# Designing a nanobody against a Sel1 repeat protein

The target is a Sel1 repeat family protein from Rhodanobacteraceae.

Target sequence: MNMKIEEAREKLESACLLYETGERTKSVHLFLEAARLGNIQAQVNLANIYDEGDGLRKNFEKARFWYKKATSSGSAEAAYNLGISYKNRKNVRWSAYWLSIAQAMGDEDAKEQLRNLKKLAK

Starting nanobody, numbered sequentially: EVQLVESGGGLVQPGGSLRLSCAASGRTSSIIAMAWYRQAPGKGRELVAGILRSGSTSYADSVKGRFTISRDNAKNTLYLQMNSLRPEDTAVYYCVALTEGAVVWPRGGERNALYWGQGTLVTVSS

This is the structural model for those sequences.
Amino acid sequence: MNMKIEEAREKLESACLLYETGERTKSVHLFLEAARLGNIQAQVNLANIYDEGDGLRKNFEKARFWYKKATSSGSAEAAYNLGISYKNRKNVRWSAYWLSIAQAMGDEDAKEQLRNLKKLAK
Amino acid sequence: EVQLVESGGGLVQPGGSLRLSCAASGRTSSIIAMAWYRQAPGKGRELVAGILRSGSTSYADSVKGRFTISRDNAKNTLYLQMNSLRPEDTAVYYCVALTEGAVVWPRGGERNALYWGQGTLVTVSS
């Protein structure tokens, strides 16, 4: 248990270093390893990378998978980010759903986003 | 808000040794990784060696067995021991520190921050 958690954290930190120094594609491999070991921050970072297409081609299906996995592990940030991702794709129904989950998990920014969605959805 | 100052570069003959130092100051408790990069004339920069907060190390293939990265946490100082130096090791060597943060695209917050030193020149020549 502790060795798996520590291994995941080391892979996350190595991935972050590679990412920030411009080795974006190489960093994805380490983010994936850390995410598979259960590191929530790696799962969120990997989802953000797939959603943005930073260092690889955009892949919403993979972004959604990792956002959902991180949310199920308690990440309000993942739920918020997935809600924003659906908003950017003009999917108001799923955006509201995921932002509501983030709000229920204590994300204060989600409340404002839900208010803005209601204005758009008339 | 992390400052890095390298020292220890110089001129050395092939086969010689040098020890580079990098003193870190400022918000050093937030550092999660440190590394040495180098840039040879006319080439892009490349990762030479890295060390994580845990003490785990990594090396570029070109320097394995010849270079050793280490860190003195009490002094907040990163070292690179370079042995069996070759002309192709000639470069400006940079100390790099990565501070803890998130890669959070939709909104801000404390992001990872990457800090670079000024560089120290290592010349390996007869």

All structures and binding outcomes here are computed predictions, not assay results.

## Variant 1

Problem: What is the expected effect of the binder replacements V103->L, R107->P and N112->P?

Solution: Binding is likely comparable, so the parent sequence stays. In CDR3, P107 gives up arginine's salt bridges to target D107 and D109, while L103 trades target N45 for L12. The contacts do not explain why these losses are tolerated.

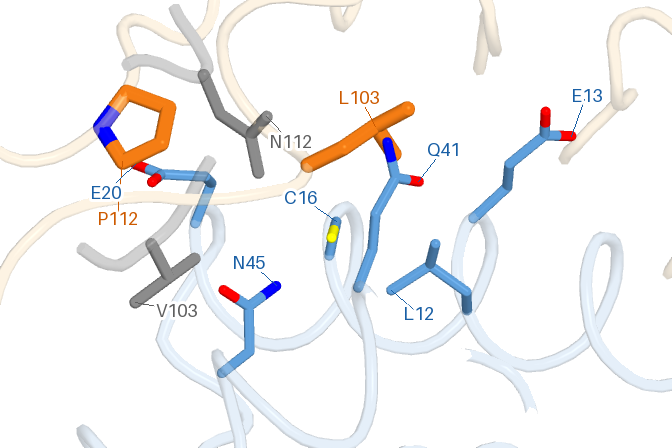
V103->L and N112->P overlaid near target L12, C16 and N45, with old side chains gray, new ones orange and target residues blue. These views use one predicted model apiece and draw its polar contacts as dashes; the text counts only contacts that most of the models share.

## Variant 2

Problem: Do A102->H, W105->E and N112->K help or harm binding?

Solution: They are predicted to harm it. Binder H102 gains a hydrogen bond to target E77, but E105 loses tryptophan's contact with target N48, K112 finds no lasting partner, and the pose shifts. Swapping an aromatic ring for an acid may suit this acidic surface poorly.

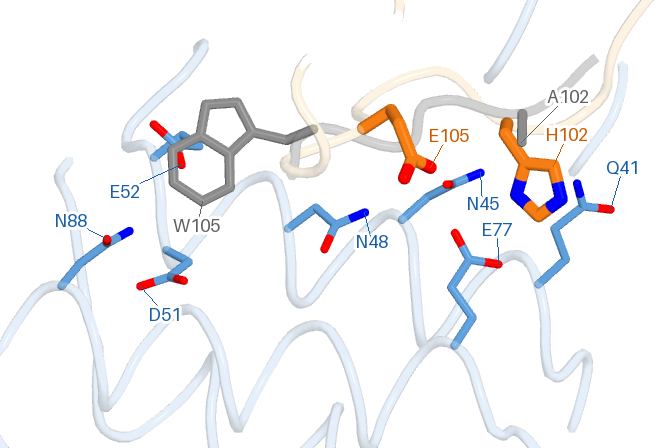
W105->E and A102->H near target Q41, N48 and E77.

## Variant 3

Problem: With L114->M, is binding tightened or loosened?

Solution: Loosened, by the prediction. Leucine rests against target E20 and T21, whereas methionine keeps only E20 and the pose moves. The branched side chain probably fits better.

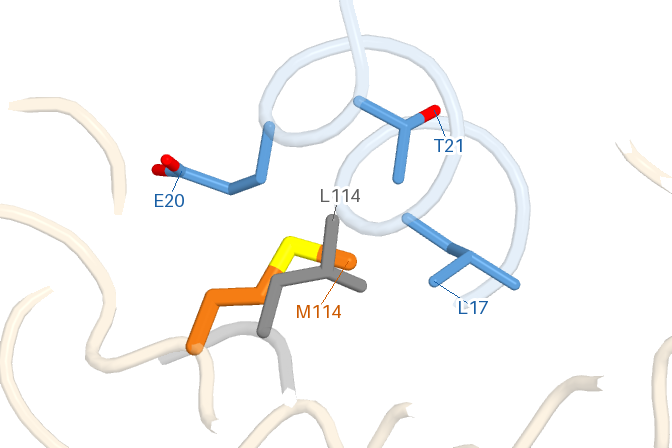
L114->M beside target L17, E20 and T21.

## Variant 4

Problem: Is binding stronger or weaker with L52->K, A102->Q and V104->Q?

Solution: Much weaker, as modelled. In the parent sequence, L52 lies against target E10 and V104 against target E77. Polar replacements may spoil that packing, but the variant cannot be placed reliably.

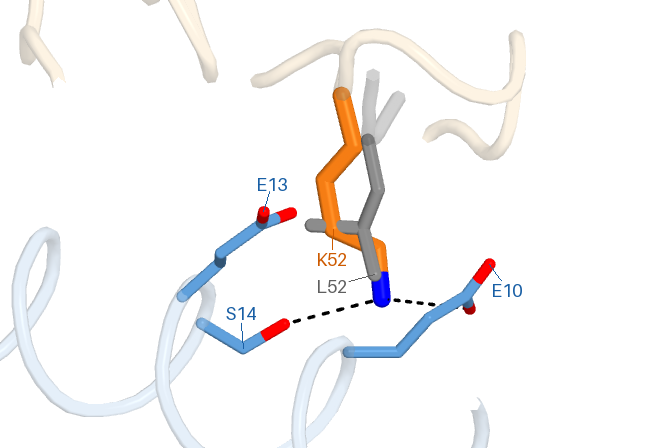
L52->K with target E10, E13 and S14.

## Variant 5

Problem: Does the set S54->K, L98->K and R107->H belong under stronger binder, weaker binder or no change?

Solution: Predicted weaker binder, by far, with no dependable pose. The replaced residues supply a hydrogen bond to target E10, packing against target C16, L17 and E20, and salt bridges. Burying lysine at binder position 98 is one plausible cost.

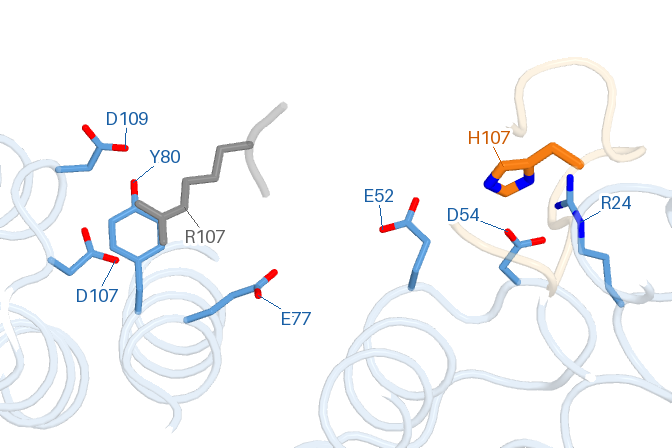
R107->H laid onto the earlier pose, near target Y80, D107 and D109.

## Variant 6

Problem: What outcome is expected from L52->S, S54->N and R107->W?

Solution: Binding is likely severely impaired. The replacements alter both the CDR2 hold on target E10 and the charge pairing with target D107 and D109. Disturbing both sites may be too much, though the new contacts are uncertain.

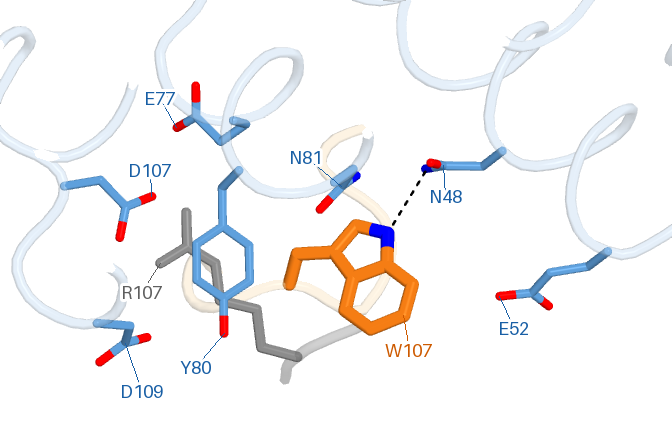
R107->W with target Y80, D107 and D109.

## Variant 7

Problem: Does S54->Y help or harm?

Solution: It harms predicted binding. Tyrosine leans against target R9 but forfeits serine's hydrogen bond to target E10, suggesting that a short side chain positions the hydroxyl better.

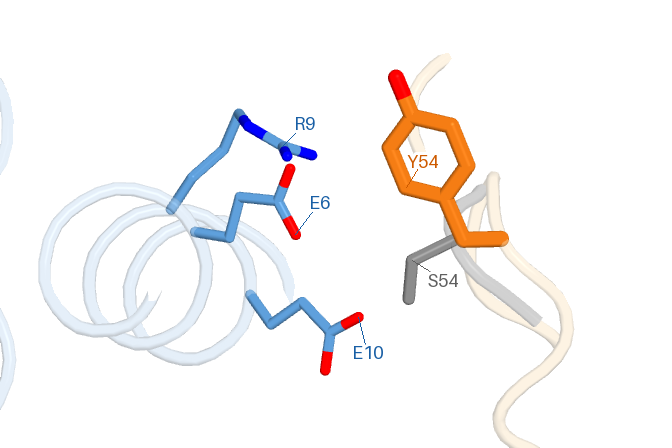
S54->Y near target E6, R9 and E10.

## Variant 8

Problem: Does P106->R tighten or loosen binding?

Solution: It tightens modelled binding, and this becomes the parent sequence. Proline contacts target N81, whereas arginine lies against target Y80 and forms salt bridges with E77, D107 and D109. Binder R107 yields that site and moves to target N48, while binder W105 gains target F31 and N45. Position 106 seems better placed to serve the acidic cluster.

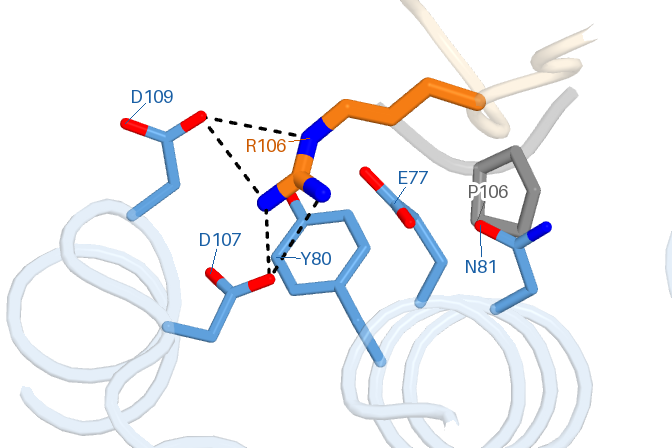
P106->R overlaid near target E77, Y80, D107 and D109.

## Variant 9

Problem: Is binding stronger or weaker with T99->S, V103->L and V104->I?

Solution: Neither; it is predicted to be about equal, and the parent sequence stays. Binder L103 adds target E13 and C16, I104 adds target Q41, and position 99 still has no stable partner. Extra contact need not bring a gain.

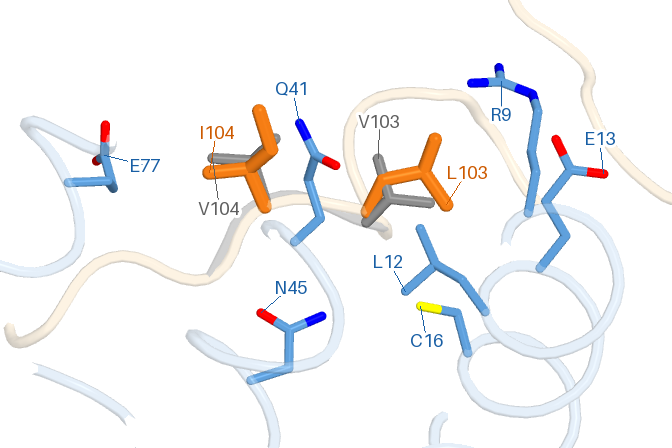
V103->L and V104->I among target L12, C16, Q41 and E77.

## Variant 10

Problem: How would you classify S54->H, S56->H and R106->H together: stronger, weaker or unchanged?

Solution: Weaker, as computed. Both serine hydrogen bonds to target E10 disappear, and H106 only grazes target N81. Histidine, shorter than arginine and mostly neutral, probably cannot replace the lost salt bridges.

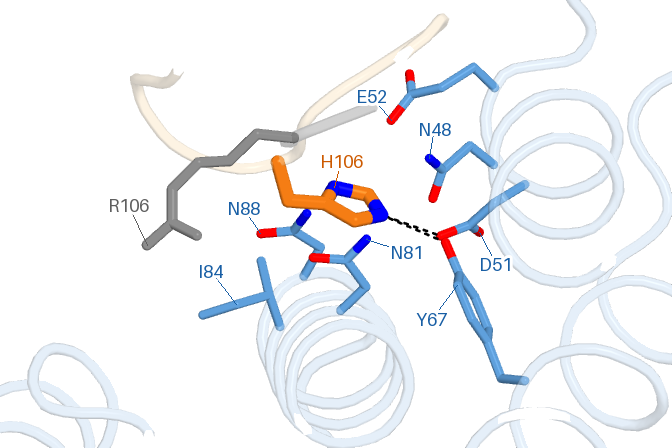
R106->H overlaid near target N48, N81 and I84.

## Variant 11

Problem: What is the expected outcome of S29->F, S58->L and V104->I?

Solution: Binding is likely improved, and all three enter the parent sequence. L58 reaches target S14, I104 adds target Q41 and V44 to E77, and F29 has no lasting contact. Binder A35, Y37 and L47 gain contacts around target L17 and L18, although Y37 and L98 lose others. Broader nonpolar packing may explain the gain, but no replacement is isolated.

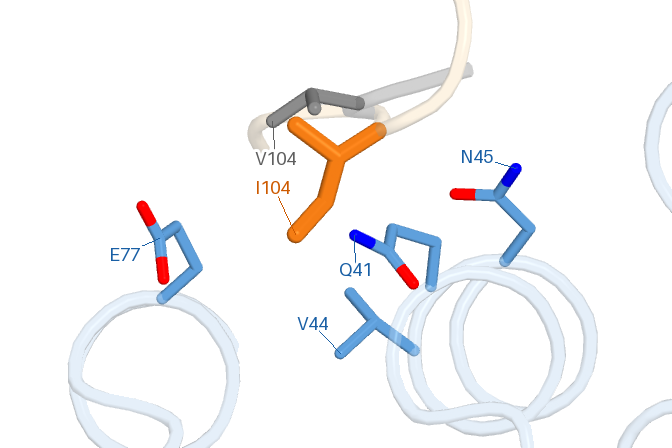
V104->I beside target Q41, V44 and E77.

## Variant 12

Problem: Do G101->R, V103->L and N112->P help or harm?

Solution: They help predicted binding and are carried forward. Neither R101 nor P112 holds the target, and L103 keeps valine's contacts with target L12 and N45. Elsewhere, binder E100 gains a salt bridge to target R9, and binder L98 regains target L17. The benefit may be indirect, through the shape of CDR3.

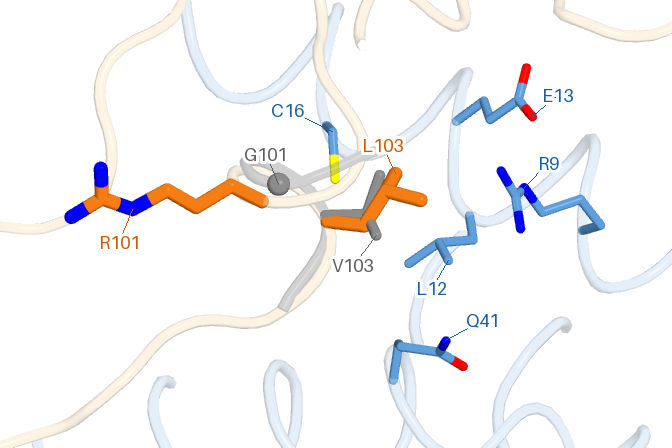
V103->L and G101->R near target R9, L12 and E13.

## Variant 13

Problem: With R53->K, is binding tightened or loosened?

Solution: Seemingly neither in the prediction, so R53 stays. Both residues hydrogen-bond to target E13 through the backbone, and both put a positive charge near target R9, so any repulsion presumably persists.

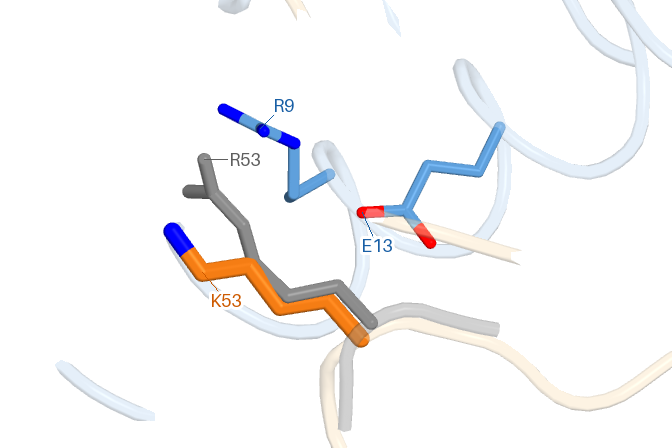
R53->K beside target R9 and E13.

## Variant 14

Problem: Which word fits binding with S54->N, W105->I and G108->V: stronger or weaker?

Solution: Weaker, as modelled. Binder W105 nestles among target Y19, F31, N45 and I49, with backbone hydrogen bonds to N45, N48 and N81. Isoleucine contacts only target E77. That loss probably outweighs the new contacts of N54 with target E6 and of V108 with target E52 and N81.

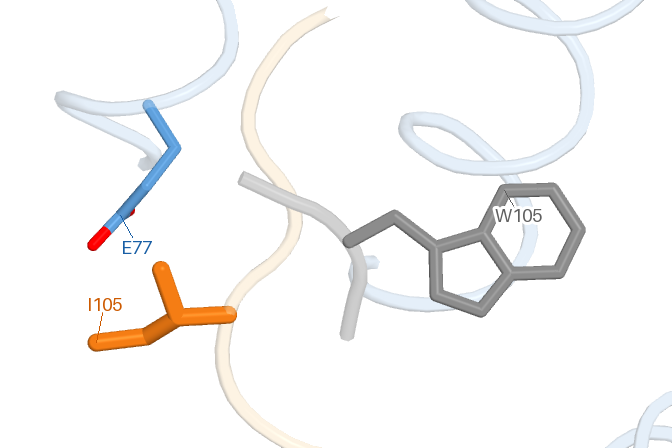
W105->I overlaid beside target E77.

## Variant 15

Problem: Does the set L103->Y, I104->L and W105->R count as stronger, weaker or unchanged?

Solution: Far weaker, by prediction. Y103 loses the backbone hydrogen bond to target N45, and L104 merely brushes target Q41 and E77. R105 pairs with target E52 but leaves the aromatic pocket, and the new salt bridge apparently cannot repay the combined losses.

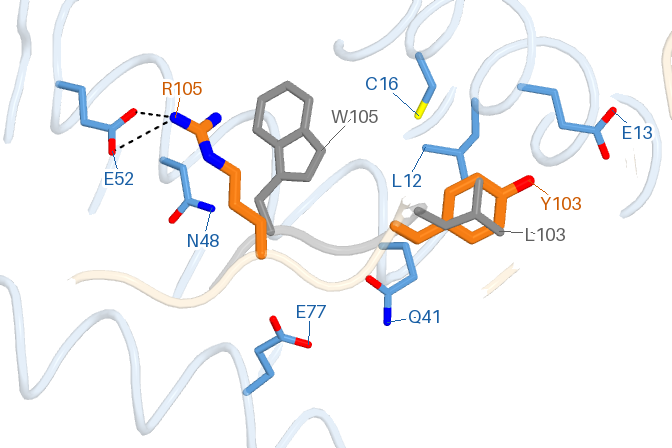
W105->R and L103->Y near target L12, N48 and E52.

## Variant 16

Problem: What binding outcome is expected from L58->S, I104->V and R106->L?

Solution: Likely greatly impaired. S58 releases target S14, V104 keeps only target Q41, and uncharged L106 cannot form salt bridges. Binder R107 returns to target D107 and D109 but abandons N48 and D51, suggesting that one arginine cannot cover both acidic patches.

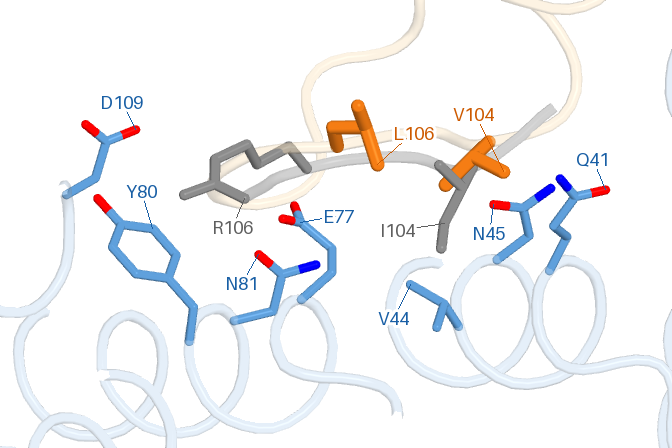
R106->L and I104->V near target Q41, E77 and D109.

## What this target wants

Variant 12 is the best design, with a confidently modelled interface and far better predicted binding than the start.

Final sequence: EVQLVESGGGLVQPGGSLRLSCAASGRTFSIIAMAWYRQAPGKGRELVAGILRSGSTLYADSVKGRFTISRDNAKNTLYLQMNSLRPEDTAVYYCVALTERALIWRRGGERPALYWGQGTLVTVSS

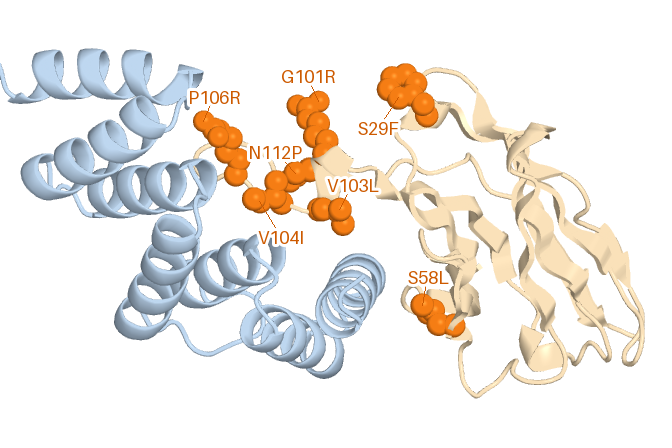
The final complex, with the target pale blue, the binder pale orange and side chains that differ from the start as orange spheres.

The predictions favor a CDR3 that combines nonpolar packing with well-placed positive charge. Binder W105 fills the pocket at target Y19, F31 and I49, preceded by branched nonpolar residues at 103 and 104. R106, the only improvement isolated by a single replacement, pairs with target E77, D107 and D109, leaving R107 for target D51 and E52.

They also favor small hydrogen-bond donors at binder 54 and 56 facing target E10, and leucines at binder 52, 58, 98 and 114 along the target helix from E10 to E20.

Tyrosine at binder 54 and methionine at 114 are each disfavored. Combined replacements suggest, less directly, avoiding the loss of W105 or R106 and avoiding lysine at 52 or 98.